The target was a WXG100 family type VII secretion target from Streptomyces.

Target sequence: MESELPDHMEELVDLQWAYDAAHDIVKRLQEELAGVEQWTDEQQVAWRDAWEDWREVGEPLEDMLEHYAETLGLDVDELRAQVEREAGHDPQPAGT

Starting antibody Fv, with heavy (H:) and light (L:) chains each numbered sequentially: VH: EVQLQQSGAELVKAGASVKLSCPASGLSITFQFIHWVKQRPEQGLEWIGRIYAYRGITKFDPKFQGKATITADTSSNTAYLQLSSLTSEDTAVYYCARIRRRALAYWGQGTTLTVSS VL: DIQMTQSSSSFSVSLGDRVTITCKATEDLYQSLAWYQQKPGSAPRLLISGASSLQTGVPSRFSGSGSGKDYTLSITSLQTEDVATYYCQQYYSRIRTFGGGTKLEIK

This is the structural model for those sequences.
Amino acid sequence: MESELPDHMEELVDLQWAYDAAHDIVKRLQEELAGVEQWTDEQQVAWRDAWEDWREVGEPLEDMLEHYAETLGLDVDELRAQVEREAGHDPQPAGT
Amino acid sequence: EVQLQQSGAELVKAGASVKLSCPASGLSITFQFIHWVKQRPEQGLEWIGRIYAYRGITKFDPKFQGKATITADTSSNTAYLQLSSLTSEDTAVYYCARIRRRALAYWGQGTTLTVSS
Amino acid sequence: DIQMTQSSSSFSVSLGDRVTITCKATEDLYQSLAWYQQKPGSAPRLLISGASSLQTGVPSRFSGSGSGKDYTLSITSLQTEDVATYYCQQYYSRIRTFGGGTKLEIK
């Protein structure tokens, strides 16, 4: 009953799930704001905050990918693809 | 397993500052968000803020701007909460916590801070 | 900041009851809502994230639902170990905020 995933893959997959969830919020908000001629102040703040939240998850994900690719002698693009595959279709997205 | 090993209690005089520690074991905090939460006696939970340790980037609830400072030392695998100009309003339990999938999934046991006049 | 309101600060309950705890936000949360359980002397425990996703090890008698600004935590067939204080928290905003808490007490 031993985990087959290395510790770095478990950490990366967890962060990938958070990235996917934050991205889904940006996408949903983009659809809600599609066709709105003038955004309210609340809409502008919500849009900016959703993008910043997504970026703030994405920076640690990229930092960790680059770190482990370098220290383990891996191609970063191959590592990213492996992480995305292990994360699948994010079983716990932020939206319903 | 990952643990956040907070000390149990601190007693500090009003007007002073205190620095509460959140040492982690079982994983590096380098690429982690560490959050801090306040709970006054018989009161609810208040989110203070968080840090992304690698870049040192913080975010705070505006209520704690000027009161709280959050730092991290990746070499000792420890996050810190510093509180300045202590008053009786600062008497509380302070938790550090780590997120999983954006929710606060892992909590320290909390440090009870008592501010004496 | 998004404010979170739990309209009831306490409920008197009996074992076996179905209990519903509500949480209302000032803005749409898009399911970015968590529920925590806290017993005296202990740290909070995450029960539900994403409004409805049960954490590993949380009994199936707990469930979460809701959308927009209105969210609920339900406990079916209340057990003695469910007597605690329950908090919602939004994490849609970069500034997270908790509800005021709802304490369950045995009649």

All structures were computed, and each effect on binding was judged by a model's scoring of the interface rather than measured.

The first trial made H:F33S in CDR-H1. The starting design had no reliable placement on the target, so the phenylalanine had no contacts to assign. Predicted binding was weaker. The serine variant could not be placed reliably either, leaving no structural explanation, and the start remained the current lead.

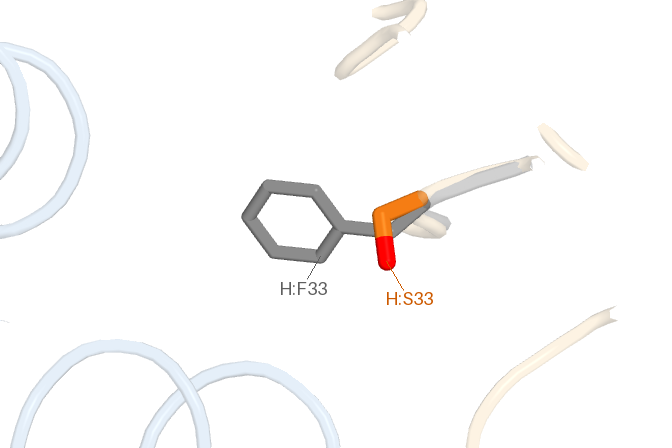
H:F33S, with the old binder laid onto the new pose, the old side chain gray and the new one orange; target residues, otherwise blue, are too distant to appear. The close-ups each come from a single predicted structure, whose polar contacts are dashed; the text counts only contacts that most of the models share.

H:R101Y replaced a CDR-H3 arginine whose partners were likewise undefined. By the score, little changed. The tyrosine lay against target W17, a reasonable pairing of aromatic rings, but it brought no net advantage and was not kept.

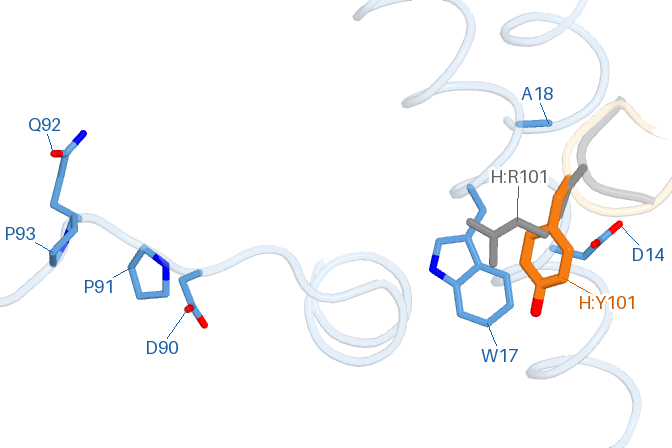
H:R101Y with target D14, W17, A18 and residues D90 to P93.

Still on the unplaced starting design, H:I99V shortened another CDR-H3 side chain by one carbon. Predicted binding was far stronger, and this became the current lead. The Fv now had a defined position, yet the valine only grazed target D14. So little contact could hardly explain the gain; perhaps the smaller residue let the loop settle into a shape that suited the target.

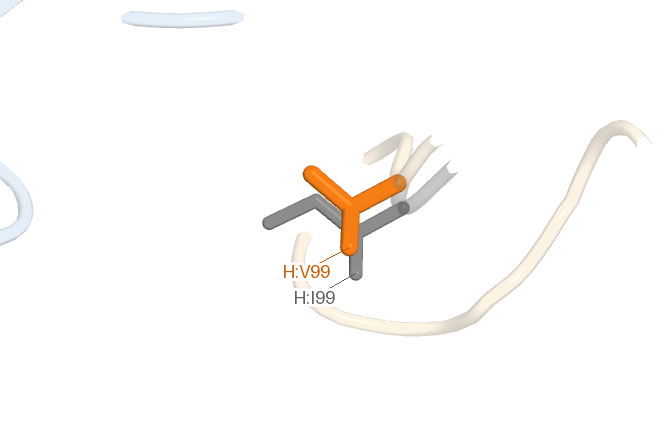
H:I99V, with no target residue near enough to draw.

Next, H:F31W enlarged a CDR-H1 ring that rested on target D63, M64 and H67. The variant was expected to be a much weaker binder than the current lead. Tryptophan met the same three residues, but H:Y52 lost its packing on target E59. The extra bulk may have shifted the neighbouring loop, and the phenylalanine stayed.

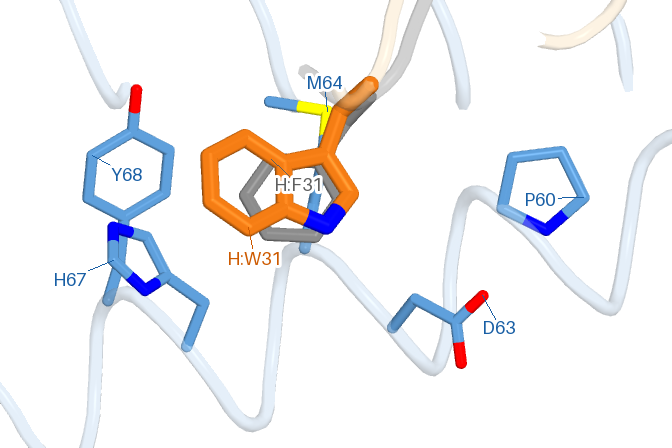
H:F31W with target P60, D63, M64, H67 and Y68.

H:I34M altered a CDR-H1 residue that made no consistent contact with the target. This design was superior by the score and became the current lead, retaining H:I99V. Methionine did not engage the target either, although H:R101 gained packing against target D14. The effect was probably indirect, with a flexible, unbranched side chain adjusting the support beneath the loops.

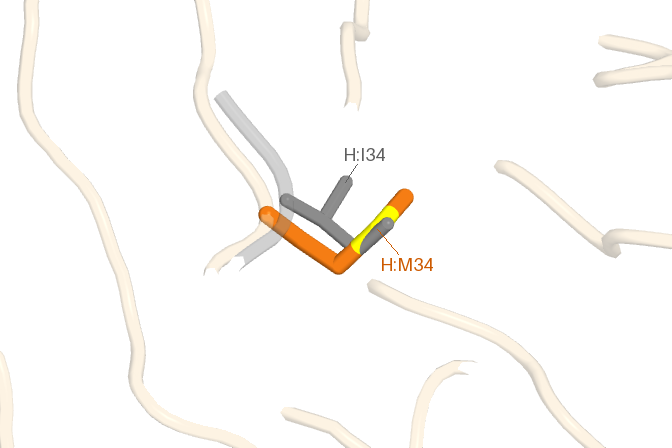
H:I34M, with no target residue within drawing range.

In CDR-L1, L:Y30T replaced a tyrosine that lay across target I25, R28, L29 and E32 and hydrogen-bonded to E32. Predicted binding became much weaker, and the substitution was dropped. Threonine merely brushed I25 and R28, apparently too short to cover this stretch of helix. Farther away, H:Q32 and H:R98 lost their polar links to target E11, while H:R101 traded packing on target D14 for a backbone hydrogen bond.

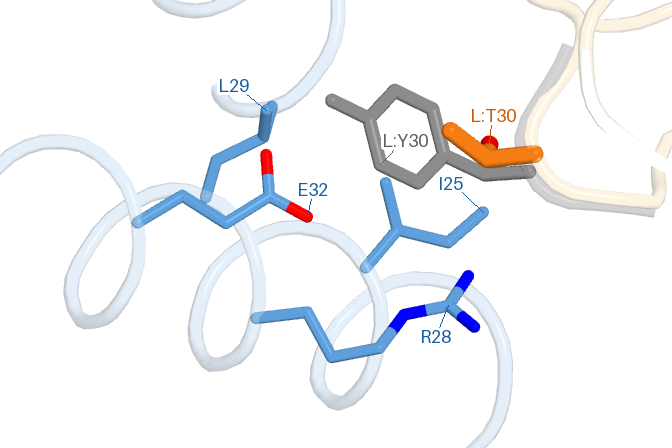
L:Y30T with target I25, R28, L29 and E32.

The following trial, H:Y52W, changed a CDR-H2 tyrosine that sat against target E59 and P60 and hydrogen-bonded to D63. The result was far inferior by the score. The complex could no longer be modelled with confidence, so no new contacts could be read. Tryptophan is wider and lacks the hydroxyl, and either difference might have mattered. Tyrosine was retained.

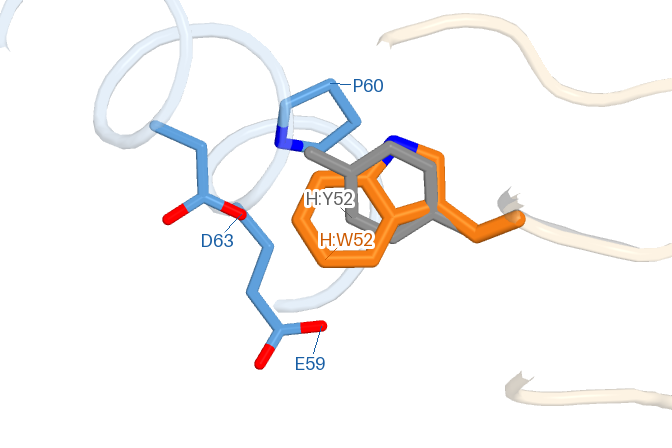
H:Y52W, with the variant laid onto the earlier design's pose beside target E59, P60 and D63.

L:R94F exchanged a CDR-L3 arginine that both packed against and formed salt bridges with target E52 and E56. This was expected to be a far weaker binder and was set aside. Phenylalanine found no lasting contact, the two heavy-chain links to target E11 disappeared, and H:R101 stopped packing on target D14. The rigid ring may have fitted this surface poorly, though the trial could not separate lost packing from lost charge.

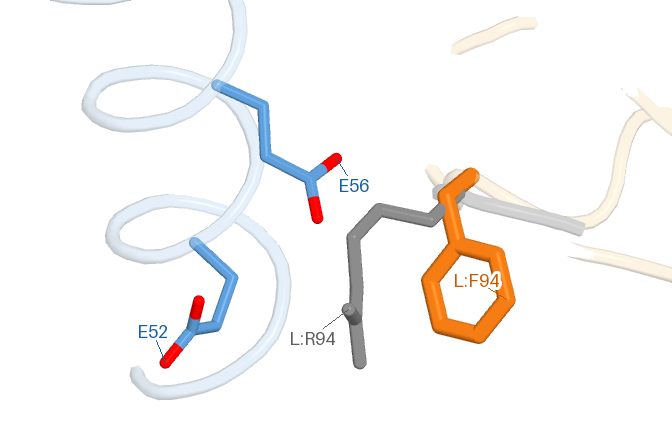
L:R94F with target E52 and E56.

In the same loop, L:Y92Q replaced a ring that contacted target I25, A46, D49 and A50 and hydrogen-bonded to the A46 backbone. Predicted binding was much weaker, so the current lead stood. Glutamine only skimmed those residues and target L29. L:R94 also gave up its salt bridges to target E52 and E56, and its packing on E56, while pairing with D49. A broad ring probably filled the space over the small alanines as a slender polar chain could not.

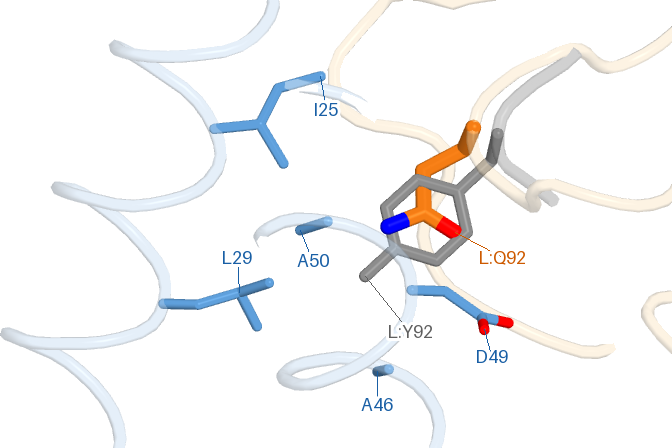
L:Y92Q with target I25, L29, A46, D49 and A50.

H:R101L returned to the CDR-H3 arginine, which by now lay against target D14 and W17 and formed a salt bridge with D14. Predicted binding was about the same, and arginine stayed. Leucine preserved the packing on both residues without the charge. Together with the earlier tyrosine, this suggested that covering W17 was enough here and that the salt bridge added little.

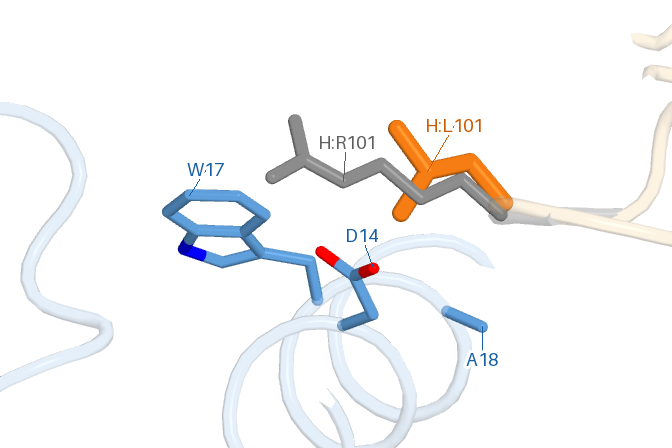
H:R101L with target D14, W17 and A18.

H:I57T changed a CDR-H2 isoleucine that made only glancing contact with target E59. The variant was expected to be a stronger binder and became the current lead, keeping H:I99V and H:I34M. Threonine had no persistent target contact, but L:R94 gained packing on target D53. A small polar residue may have been easier to accommodate beside an acidic surface, although the contacts did not establish the cause.

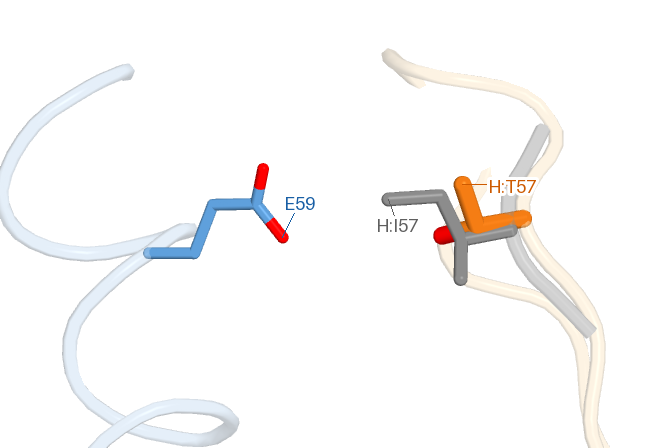
H:I57T with target E59.

H:F31N revisited the phenylalanine lying on target D63, M64 and H67. By the score it was far inferior to the current lead, and it was discarded. Asparagine held on to M64 alone. Since tryptophan had also fared badly, the site seemed to favor a hydrophobic ring of about phenylalanine's size.

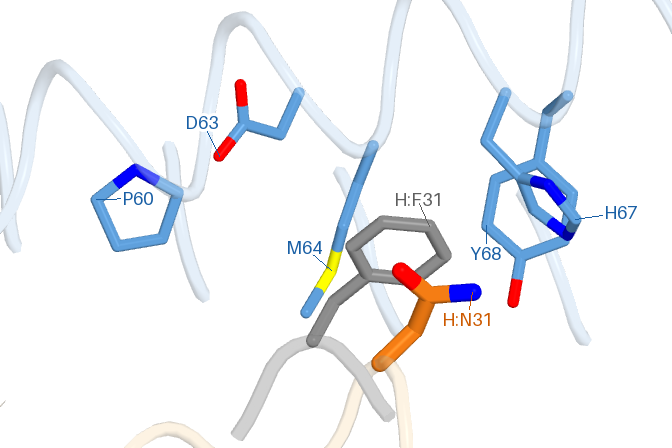
H:F31N with target P60, D63, M64, H67 and Y68.

L:R94I replaced the CDR-L3 arginine, now packed along target E52, D53 and E56 with salt bridges to both glutamates. Predicted binding was essentially unchanged, and the substitution was not adopted. Isoleucine lost the salt bridges but kept all three packing contacts. Set beside the phenylalanine result, obtained on an earlier lead, this implied that fit against the helix mattered more than charge. Exposed salt bridges often yield little because both partners must shed water.

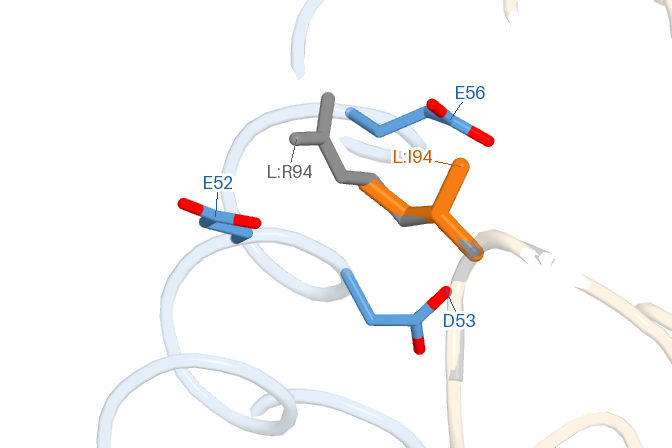
L:R94I with target E52, D53 and E56.

L:Y30R substituted the tyrosine that spanned target I25, R28, L29 and E32. The design came out roughly level by the score, and tyrosine remained. Arginine packed against I25 and L29 and replaced the hydrogen bond to E32 with a salt bridge, while L:Y92 lost its packing on I25. Unlike threonine, it apparently had the length to cover the hydrophobic patch and still reach the acid.

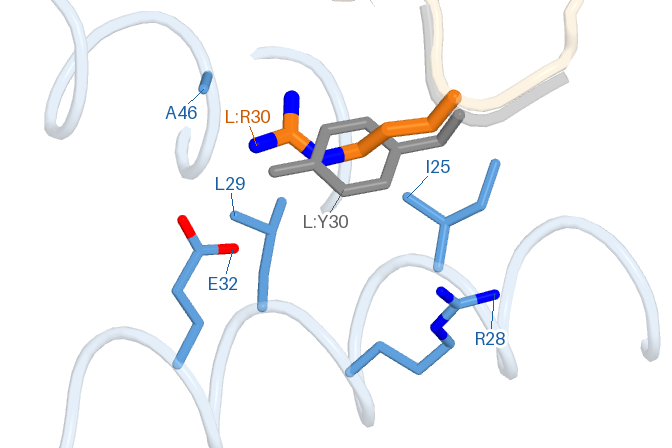
L:Y30R with target I25, R28, L29, E32 and A46.

Nearby in CDR-L1, L:S32R lengthened a serine that only just reached target I25. Predicted binding was weaker, and serine was kept. Arginine packed against I25 and formed a salt bridge with target D53, but its neighbours rearranged. H:R102 moved from target A18 to V57, L:Y30 lost packing on target E32, and L:Y92 lost it on I25. Crowding probably cost more than the new contacts returned.

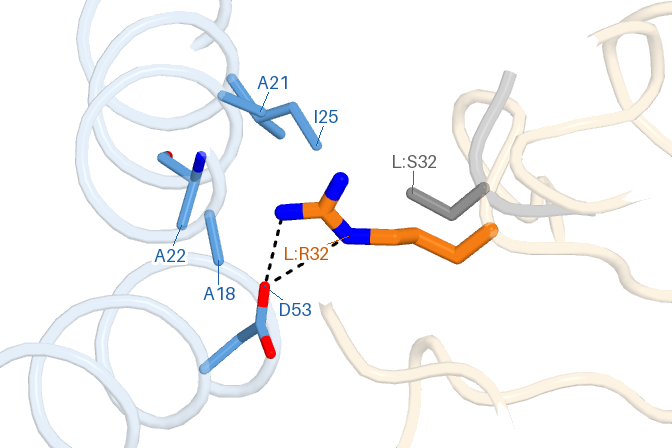
L:S32R with target A18, A21, A22, I25 and D53.

The best design overall carried H:I34M, H:I57T and H:I99V, and was expected to be a far stronger binder than the start, with a confidently modelled interface.

Final sequence: VH: EVQLQQSGAELVKAGASVKLSCPASGLSITFQFMHWVKQRPEQGLEWIGRIYAYRGTTKFDPKFQGKATITADTSSNTAYLQLSSLTSEDTAVYYCARVRRRALAYWGQGTTLTVSS VL: DIQMTQSSSSFSVSLGDRVTITCKATEDLYQSLAWYQQKPGSAPRLLISGASSLQTGVPSRFSGSGSGKDYTLSITSLQTEDVATYYCQQYYSRIRTFGGGTKLEIK

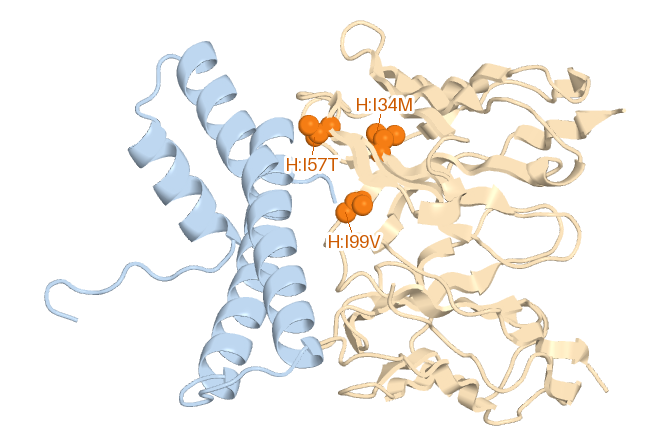
The whole final complex, with the target pale blue, the binder pale orange and the side chains of H:I34M, H:I57T and H:I99V as orange spheres.

On this acidic, helical surface, the predictions favored well-fitted aromatic residues: H:F31 over target M64 and H67, H:Y52 over target P60 with a hydrogen bond to D63, and L:Y92 between target I25 and the helix bearing A46 and A50. L:Y30 needed length and probably a polar tip to span target I25, L29 and E32, which arginine also supplied. H:F33 lay on target E56 and P60, though it was varied only before the interface was defined.

Arginines complemented the target's acids: H:R50 paired with E56, H:R55 with E59 and D63, H:R98 with E11, and H:R102 with D53. None of these was substituted, so their individual worth remained unknown. At H:R101 and L:R94, charge appeared dispensable as long as packing survived.

The predictions disfavored shrinking the contact rings, enlarging H:F31 or H:Y52 to tryptophan, placing phenylalanine at L:R94, or crowding the L:S32 position with arginine. They favored keeping the main contacts intact and making modest substitutions beside them, as with H:M34, H:T57 and H:V99, which themselves had little or no contact with the target.